# Editing a minibinder against SixA

The target is phosphohistidine phosphatase SixA from a Gammaproteobacteria bacterium, and the binder is an 83-residue helical minibinder.

Target sequence: MRLYLMRHGEAEPGLDYDANRALTARGHANNLAVARQWRTRITHMPIAFCSPYLRAQQTAADLRSIIPELEFNSSDWLVHSAAIAAVFSQLSAASEKQVVAMADASISSDVNAIAAQDILLVGHNPLLSQVWNDLLDGDGQHRFGLSTSHLVSIDAAVPASACGSFVYTISP

Starting binder: PEYLDRSSPAFKRIQRRYLRALRKNKRRKGVDEKLERQFFRRVAIVERIAEKRGLSEEEAEDLLYFVLAKELGLSDPRFFLAE

In silico complex, binder last:
């Protein structure tokens, strides 16, 4: 499973808990620049999840304007206050759902069925930076910081602490 | 549990090959335990489906092989059969 983490674009000034803070014009422009670069790197269309906060929803919409094949699932486990353990639980569940889907397709004789599904998360710091560091270096590590509109690609075939490998980043 | 013989050479070969493919160059403490946990989660999913669908032991083993190959993006079915 390839995992993509993207922090929402630059937002208007305000408090983290304000779910209605909108992106700036620069935030939108940076998201579109990242989407154009990332579109050329995708080998399999990921299942996408985003925080229900407006700035994350607008980032998802910007990505979809460039990559209309993306289908986002609004996800409370990606809000600014969410626990890292909830993220890992959801990644594990998504990975297992994919295994079930592949097995069911095989039984129905659809041998051209679903390839292994990649995952995109659109959310906030500190949560996404914590997920990135924990996947690569383990619990309590903070070597990497994810900037607004930046995307990181991680090999997370096992979505667990210290089991991930860095692949690339995309910056505006 | 009766759908996949965990003591068989074939099962052990599938496990060994799958874990090797996942591990690659990861060297951090506790990684091997997590990779093995994921393998047995895959086995449990396949056994659950085999029971629900009334598969034979041979069909369940073939299903495990297919699922793991697809997860790893492998096109050569002989990957898990190689010694």
């Amino acid at each position: 499973m390839r995992l993509y983490l993207m922090r929402h674009g630059e937002a208007e000034p305000g408090l983290d808990y304000d779910a209605n803070r909108a992106l700036t014009a620069r935030g939108h422009a940076n998201n579109l620049a990242v989407a154009r670069q990332w579109r050329t790197r995708i080998t399999h269309m990921p299942i996408a999840f985003c925080s229900p906060y407006l700035r994350a929803q607008q980032t998802a919409a910007d990505l979809r304007s460039i990559i209309p094949e993306l289908e986002f699932n609004s996800s409370d486990w990606l809000v600014h206050s969410a626990a890292i353990a909830a993220v890992f639980s959801q990644l594990s569940a998504a990975s297992e759902k994919q295994v079930v889907a592949m097995a069911d397709a095989s039984i129905s004789s659809d041998v051209n069925a679903i390839a292994a599904q990649d995952i995109l998360l659109v959310g906030h710091n500190p949560l996404l930076s914590q997920v990135w560091n924990d996947l690569l270096d383990g619990d309590g590590q903070h070597r990497f910081g994810l900037s607004t509109s930046h995307l990181v690609s991680i090999d997370a075939a096992v979505p667990a602490s210290a089991c991930g490998s860095f692949v690339y980043t995309i910056s505006p | 549990p009766e759908y996949l013989d965990r003591s068989s050479p074939a099962f052990k070969r599938i496990q060994r090959r799958y874990l090797r493919a996942l591990r690659k160059n990861k060297r951090r403490k506790g990684v091997d335990e997590k990779l093995e946990r994921q393998f047995f989660r895959r086995v449990a999913i396949v056994e659950r489906i085999a029971e629900k669908r009334g598969l034979s032991e041979e069909e369940a083993e073939d299903l495990l092989y297919f699922v793991l190959a697809k997860e790893l993006g492998l096109s050569d079915p002989r990957f898990f059969l190689a010694e």

The binder's second and third helices lie against a target helix running from Ser92 to Ile107, with nonpolar contacts around target Val99 and salt bridges to target Glu96 and Asp104. The binder's first loop and the beginning of helix 2 meet a target loop spanning Ala157 to Gly164.

All structures and outcomes here come from computer prediction, not experiment. Each candidate is compared with the baseline, the best design so far. Edited residues always belong to the binder.

## Candidate 1: Ala21→Gly, Arg42→Phe, Glu71→Phe

Arg42 in helix 2 hydrogen-bonds to target Ser95 and touches Val99. Glu71 in helix 3 only grazes the target, and Ala21 has no lasting contact. How does predicted binding compare with the baseline?

Result: It is worse.

Phe71 settles against target Ser95, Val99 and Met102, but Phe42 cannot make the hydrogen bond. That loss, or a helix-loosening glycine, may outweigh the new packing.

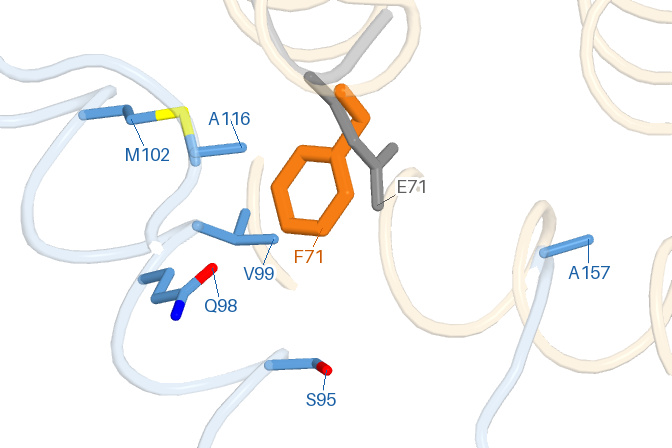
Glu71→Phe near target Ser95, Val99 and Met102, with the old side chain gray, the new one orange and target residues blue. Throughout, dashed lines are the polar contacts of just the one model drawn; only those that persist from model to model count as bonds in the text.

## Candidate 2: Leu22→Val, Arg28→Met, Ile49→Phe

Leu22 touches target Val158, loop residue Arg28 forms a salt bridge with target Asp137, and Ile49 rests on target Val100. Do these edits strengthen, weaken or preserve predicted binding?

Result: They weaken it greatly.

No reliable pose emerges. A ring at position 49 might crowd the paired helices, but the cause cannot be isolated.

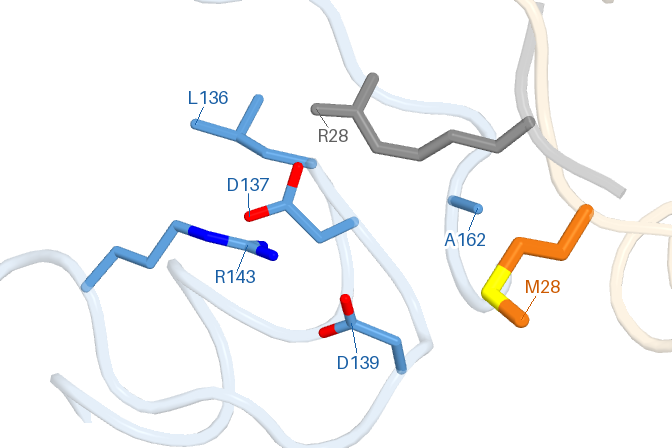
Arg28→Met near target Leu136, Asp137 and Ala162.

## Candidate 3: Lys26→Arg, Val31→Lys, Arg53→Tyr

Lys26 and Val31 lie against the target loop around Cys163, while Arg53 pairs with target Asp104. Is this change predicted to be neutral?

Result: No, it is highly detrimental.

The binder cannot be placed with confidence. One plausible cost is putting charged lysine where valine met nonpolar target Ala162 and Cys163.

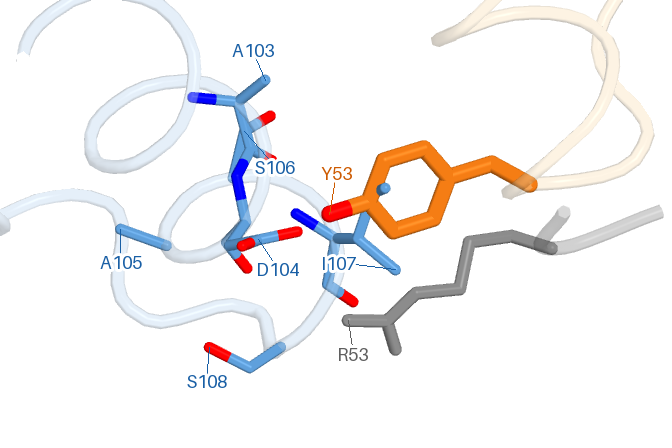
Arg53→Tyr, overlaid on the earlier pose, near target Asp104 and Ile107.

## Candidate 4: Val31→Ala, Arg41→Leu, Lys70→Gly

Val31 touches target Ala162 and Cys163, Arg41 bonds to target Ser92 and Glu96, and Lys70 leans on target Met102. Is the modelled complex favored or disfavored?

Result: Strongly disfavored.

The pose is again uncertain. Trimming two packing side chains and removing a salt bridge may be too much at once.

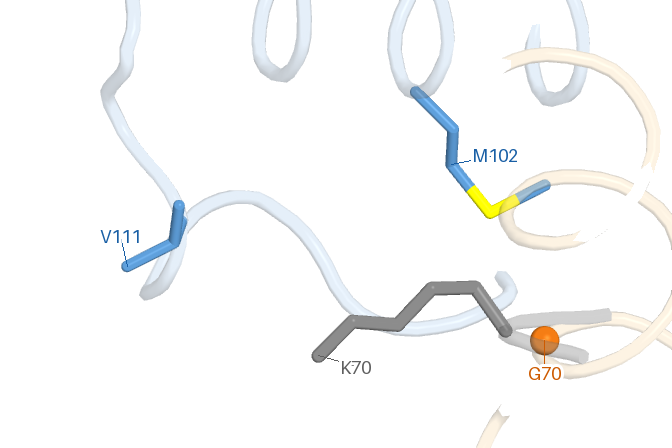
Lys70→Gly, overlaid on the earlier pose, near target Met102 and Val111.

## Candidate 5: Arg28→Ser, Lys34→Ala, Arg42→His

Arg28 pairs with target Asp137, Lys34 hydrogen-bonds to the backbone of target Ser161, and Arg42 to target Ser95. Does predicted binding go down?

Result: Yes, sharply.

Ser28 loses steady contact, Ala34 only brushes the target loop, and His42 keeps just target Val99. The shorter side chains apparently cannot reach their polar partners.

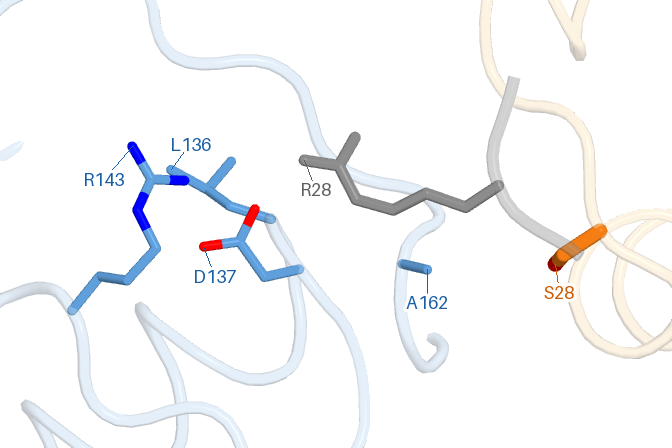
Arg28→Ser near target Leu136, Asp137 and Arg143.

## Candidate 6: Leu22→Ile, Arg53→Lys, Leu63→Asn

Leu22 meets target Val158, Arg53 pairs with target Asp104, and Leu63 in helix 3 covers target Ala103 and Ile107. How does predicted binding compare?

Result: It is comparable, so the baseline stays.

Lys53 loses the salt bridge, while Asn63 hydrogen-bonds to target Ser106 and the Ala103 backbone, and Ile22 adds target Cys163. Gains and losses may cancel.

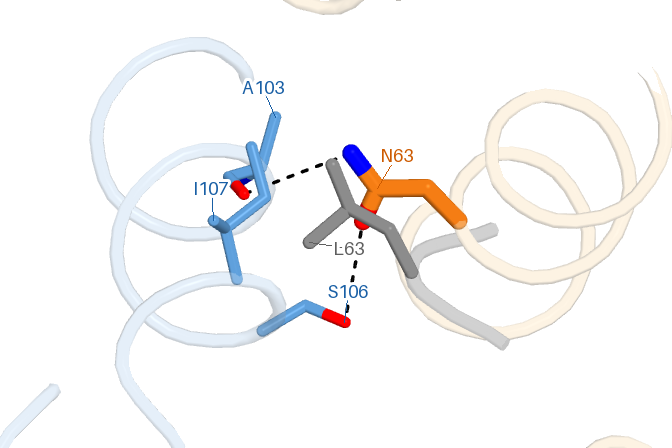
Leu63→Asn near target Ala103, Ser106 and Ile107.

## Candidate 7: Ala10→Lys, Arg28→Asn, Lys70→Arg

Ala10 has no lasting contact, Arg28 bonds to target Leu136 and Asp137, and Lys70 touches target Met102. Is binding expected to strengthen, weaken or hold?

Result: It weakens, by this estimate.

Arg70 keeps its neighbor, but Asn28 retains only target Ala162. Arginine's lost bonds may matter when little replaces them.

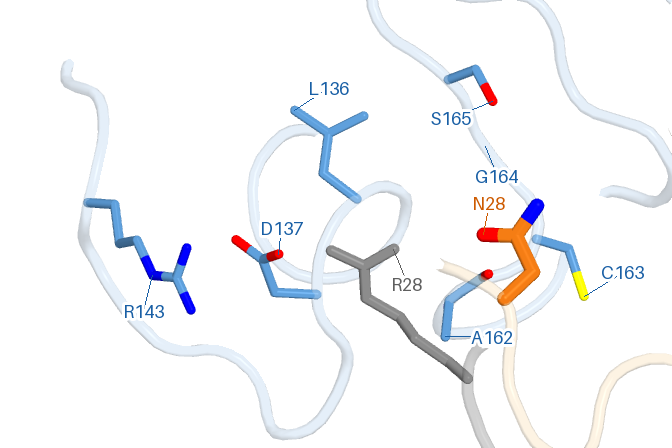
Arg28→Asn near target Asp137 and Ala162.

## Candidate 8: Leu22→Thr, Arg42→Met, Leu55→Ile

Leu22 rests on target Val158, Arg42 bonds to target Ser95, and loop residue Leu55 grazes target Ile107. Are these edits neutral for predicted binding?

Result: No, they are very damaging.

There is no dependable pose to inspect. Methionine lacks arginine's hydrogen-bond donors and threonine offers less nonpolar surface than leucine, so either could contribute.

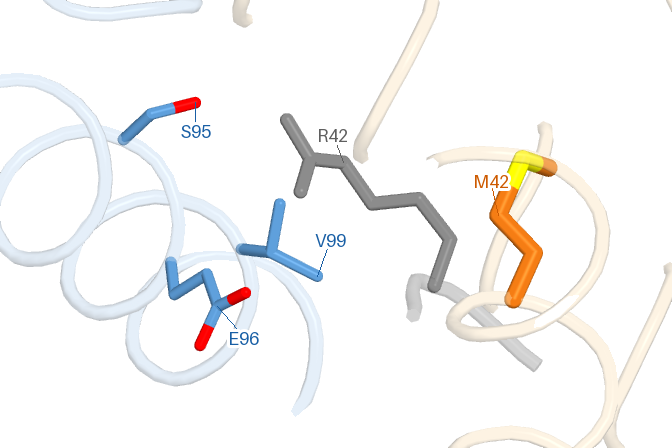
Arg42→Met, overlaid on the earlier pose, near target Ser95, Glu96 and Val99.

## Candidate 9: Arg28→Phe, Leu63→Ile, Lys70→Leu

Arg28 pairs with target Asp137, Leu63 covers target Ala103 and Ile107, and Lys70 meets target Met102. Do the edits favor or disfavor the modelled complex?

Result: Neither, and the baseline stays.

Phe28 touches only target Ala162, and Ile63 keeps leucine's partners. Leu70 adds target Ile114 and, through its backbone, a hydrogen bond to Gln117. These gains may offset the salt bridge, which appears dispensable here.

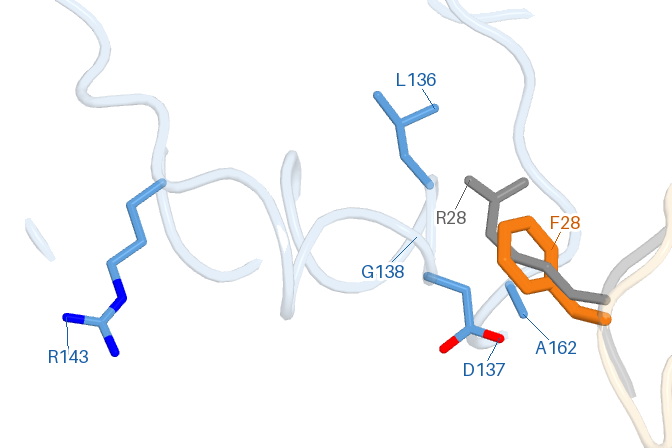
Arg28→Phe near target Asp137, Arg143 and Ala162.

## Candidate 10: Ile49→Val, Leu63→Ala, Glu71→Phe

Ile49 touches target Val100, Leu63 covers target Ala103 and Ile107, and Glu71 skims the patch around target Val99 and Met102. Does predicted binding fall?

Result: No, it rises, and this becomes the baseline.

Phe71 lies against target Val99 and Met102, Val49 adds target Ala103, and Ala63 makes little contact. Arg42, retained unlike in candidate 1, gains a hydrogen bond to the target Ala157 backbone. A ring plausibly suits this nonpolar patch better than a charge, though the edits share the credit.

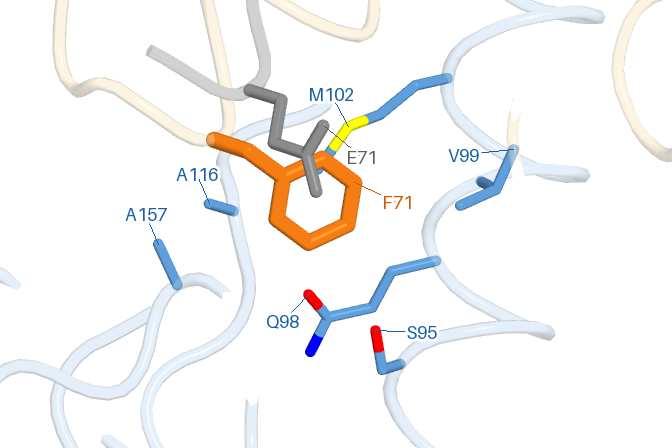
Glu71→Phe near target Val99, Met102 and Ala157.

## Candidate 11: Lys34→Ala, Arg42→Phe, Glu51→Gln

Lys34 bonds to target Ser161, and Arg42 to target Ser95 and Ala157. Glu51 has no steady partner. How does predicted binding compare with the new baseline?

Result: It is worse.

Ala34 and Phe42 lose those hydrogen bonds, although Phe42 still touches target Val99. Nonpolar contact alone seems a poor substitute.

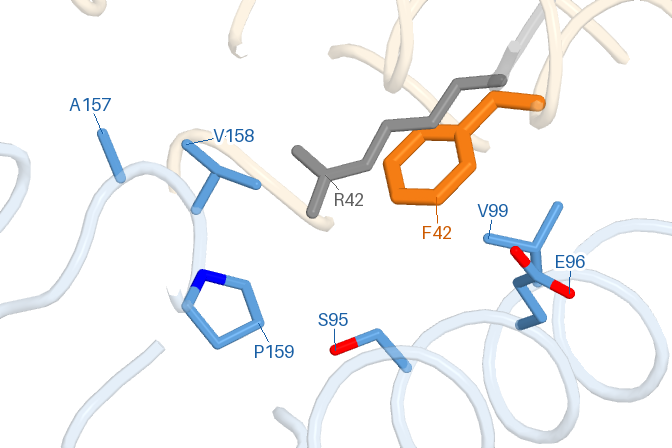
Arg42→Phe near target Ser95, Val99 and Ala157.

## Candidate 12: Lys34→Ala, Leu35→Ala, Asp62→Glu

Lys34 and Leu35 hold the target loop at Val158, Ser161 and Cys163. Asp62 has no lasting contact. Is predicted binding strengthened, weakened or preserved?

Result: Weakened.

Both alanines merely skim the loop, suggesting that helix 2 needs longer side chains to reach it.

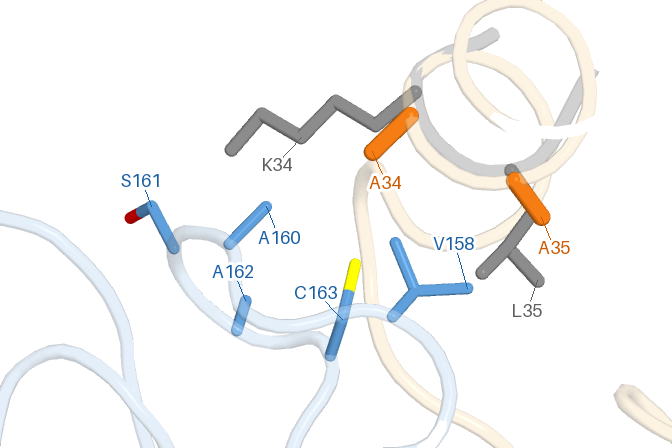
Lys34→Ala and Leu35→Ala near target Val158, Ser161 and Cys163.

## Candidate 13: Lys29→Ala, Leu55→Ala, Phe79→Thr

Leu55 now rests on target Ile107. Neither Lys29 in the first loop nor Phe79 in helix 4 contacts the target steadily. Is the change predicted to be neutral?

Result: No, it is beneficial, and becomes the baseline.

Ala55 still touches target Ile107, Ala63 now meets target Ala103 and Ile107, and Val49 adds target Asp104. Less bulk may let the helices sit closer, but contacts do not explain any contribution from the other two edits.

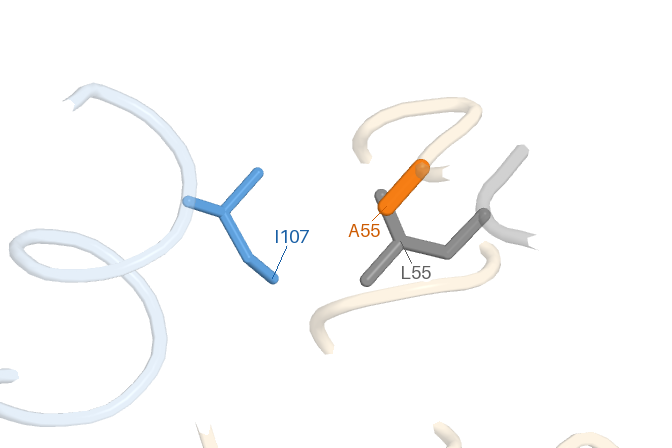
Leu55→Ala beside target Ile107.

## Candidate 14: Leu35→Pro, Ile45→Leu, Phe71→Asn

Leu35 touches target Val158 and Cys163, and Ile45 touches target Glu96, Val99 and Val100. Phe71 now contacts target Met1, Val99, Met102 and Ala157. Is the modelled complex favored or disfavored?

Result: Heavily disfavored.

The binder shifts. Leu45 keeps the same neighbors, but Pro35 and Asn71 make only glancing contact. Proline may distort helix 2, and small, polar asparagine is unlikely to replace the ring.

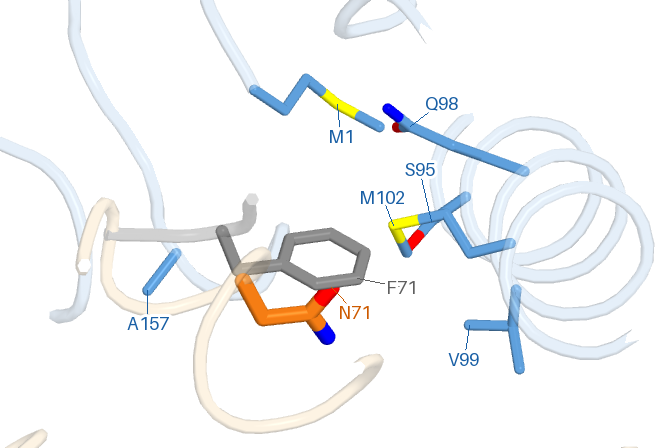
Phe71→Asn near target Met1, Val99, Met102 and Ala157.

## Candidate 15: Arg41→Tyr, Arg48→Phe, Phe71→Trp

Arg41 pairs with target Glu96, Arg48 has no steady partner, and Phe71 covers the patch around target Met102. Does predicted binding go down?

Result: Yes, it does.

Trp71 keeps target Val99 and Met102 and hydrogen-bonds to the Ala157 backbone, while Tyr41 and Phe48 make no stable contact. The lost salt bridge is a likely cost, so tryptophan's own effect remains unclear.

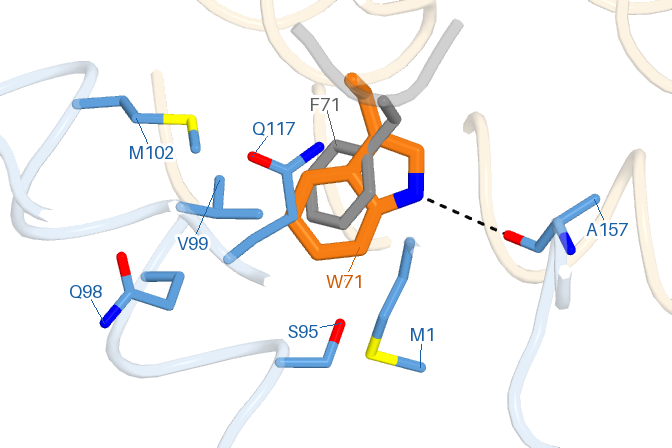
Phe71→Trp near target Val99, Met102 and Ala157.

## Candidate 16: Gln38→Tyr, Arg53→Asn, Phe66→Tyr

Gln38 touches target Val158, Arg53 pairs with target Asp104, and Phe66 contacts target Met102, Ser106, Val111 and Ile114. How does predicted binding compare?

Result: It is similar, so the baseline stays.

Tyr38 adds target Pro159, Ala160 and a hydrogen bond to Ser92. Asn53 hydrogen-bonds to target Asp104, while Tyr66 loses target Val111 and Ile114. The trade appears roughly even.

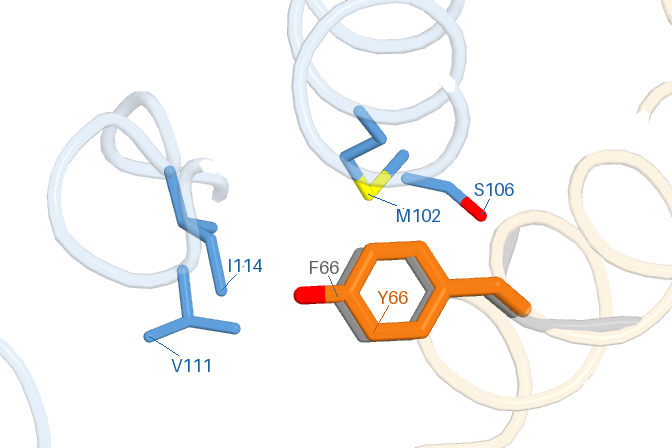
Phe66→Tyr near target Met102, Ser106, Val111 and Ile114.

## What this target wants from a binder

The best design is candidate 13, carrying Lys29→Ala, Ile49→Val, Leu55→Ala, Leu63→Ala, Glu71→Phe and Phe79→Thr. It is predicted to bind far better than the start, with a confidently modelled interface.

Final binder: PEYLDRSSPAFKRIQRRYLRALRKNKRRAGVDEKLERQFFRRVAIVERVAEKRGASEEEAEDALYFVLAKFLGLSDPRTFLAE

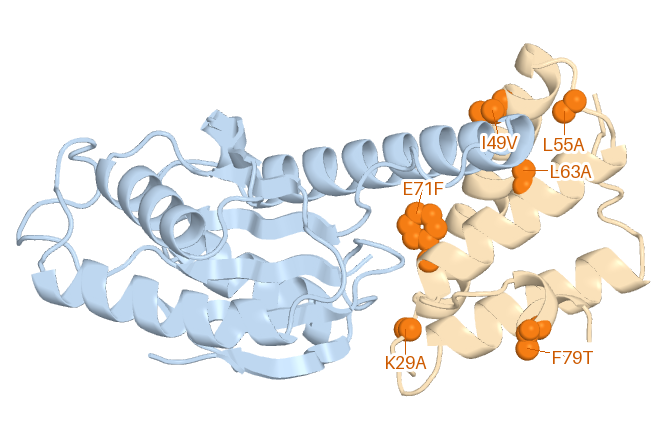
The final complex, with the target pale blue, the binder pale orange and side chains that differ from the start as orange spheres.

The predictions favor a nonpolar core, with binder Ile45, Phe66, Val67 and Phe71 around target Val99 and Met102. Toward target Ala103 and Ile107, they favor compact side chains at binder positions 49, 55 and 63. On the target loop, binder Val31 and Leu35 supply nonpolar contact.

Around that core, the predictions favor long hydrogen-bond donors: binder Lys34 for the target Ser161 backbone, Arg41 for Glu96, and Arg42 for Ser95 and Ala157. Every candidate replacing one of these fares worse, whereas the salt bridges from binder Arg28 and Arg53 can sometimes be traded away.

Because the edits come in groups, single-position lessons remain inferences. On that basis, the predictions argue against removing those donors, shrinking or charging binder position 31, and putting proline or glycine into the contacting helices.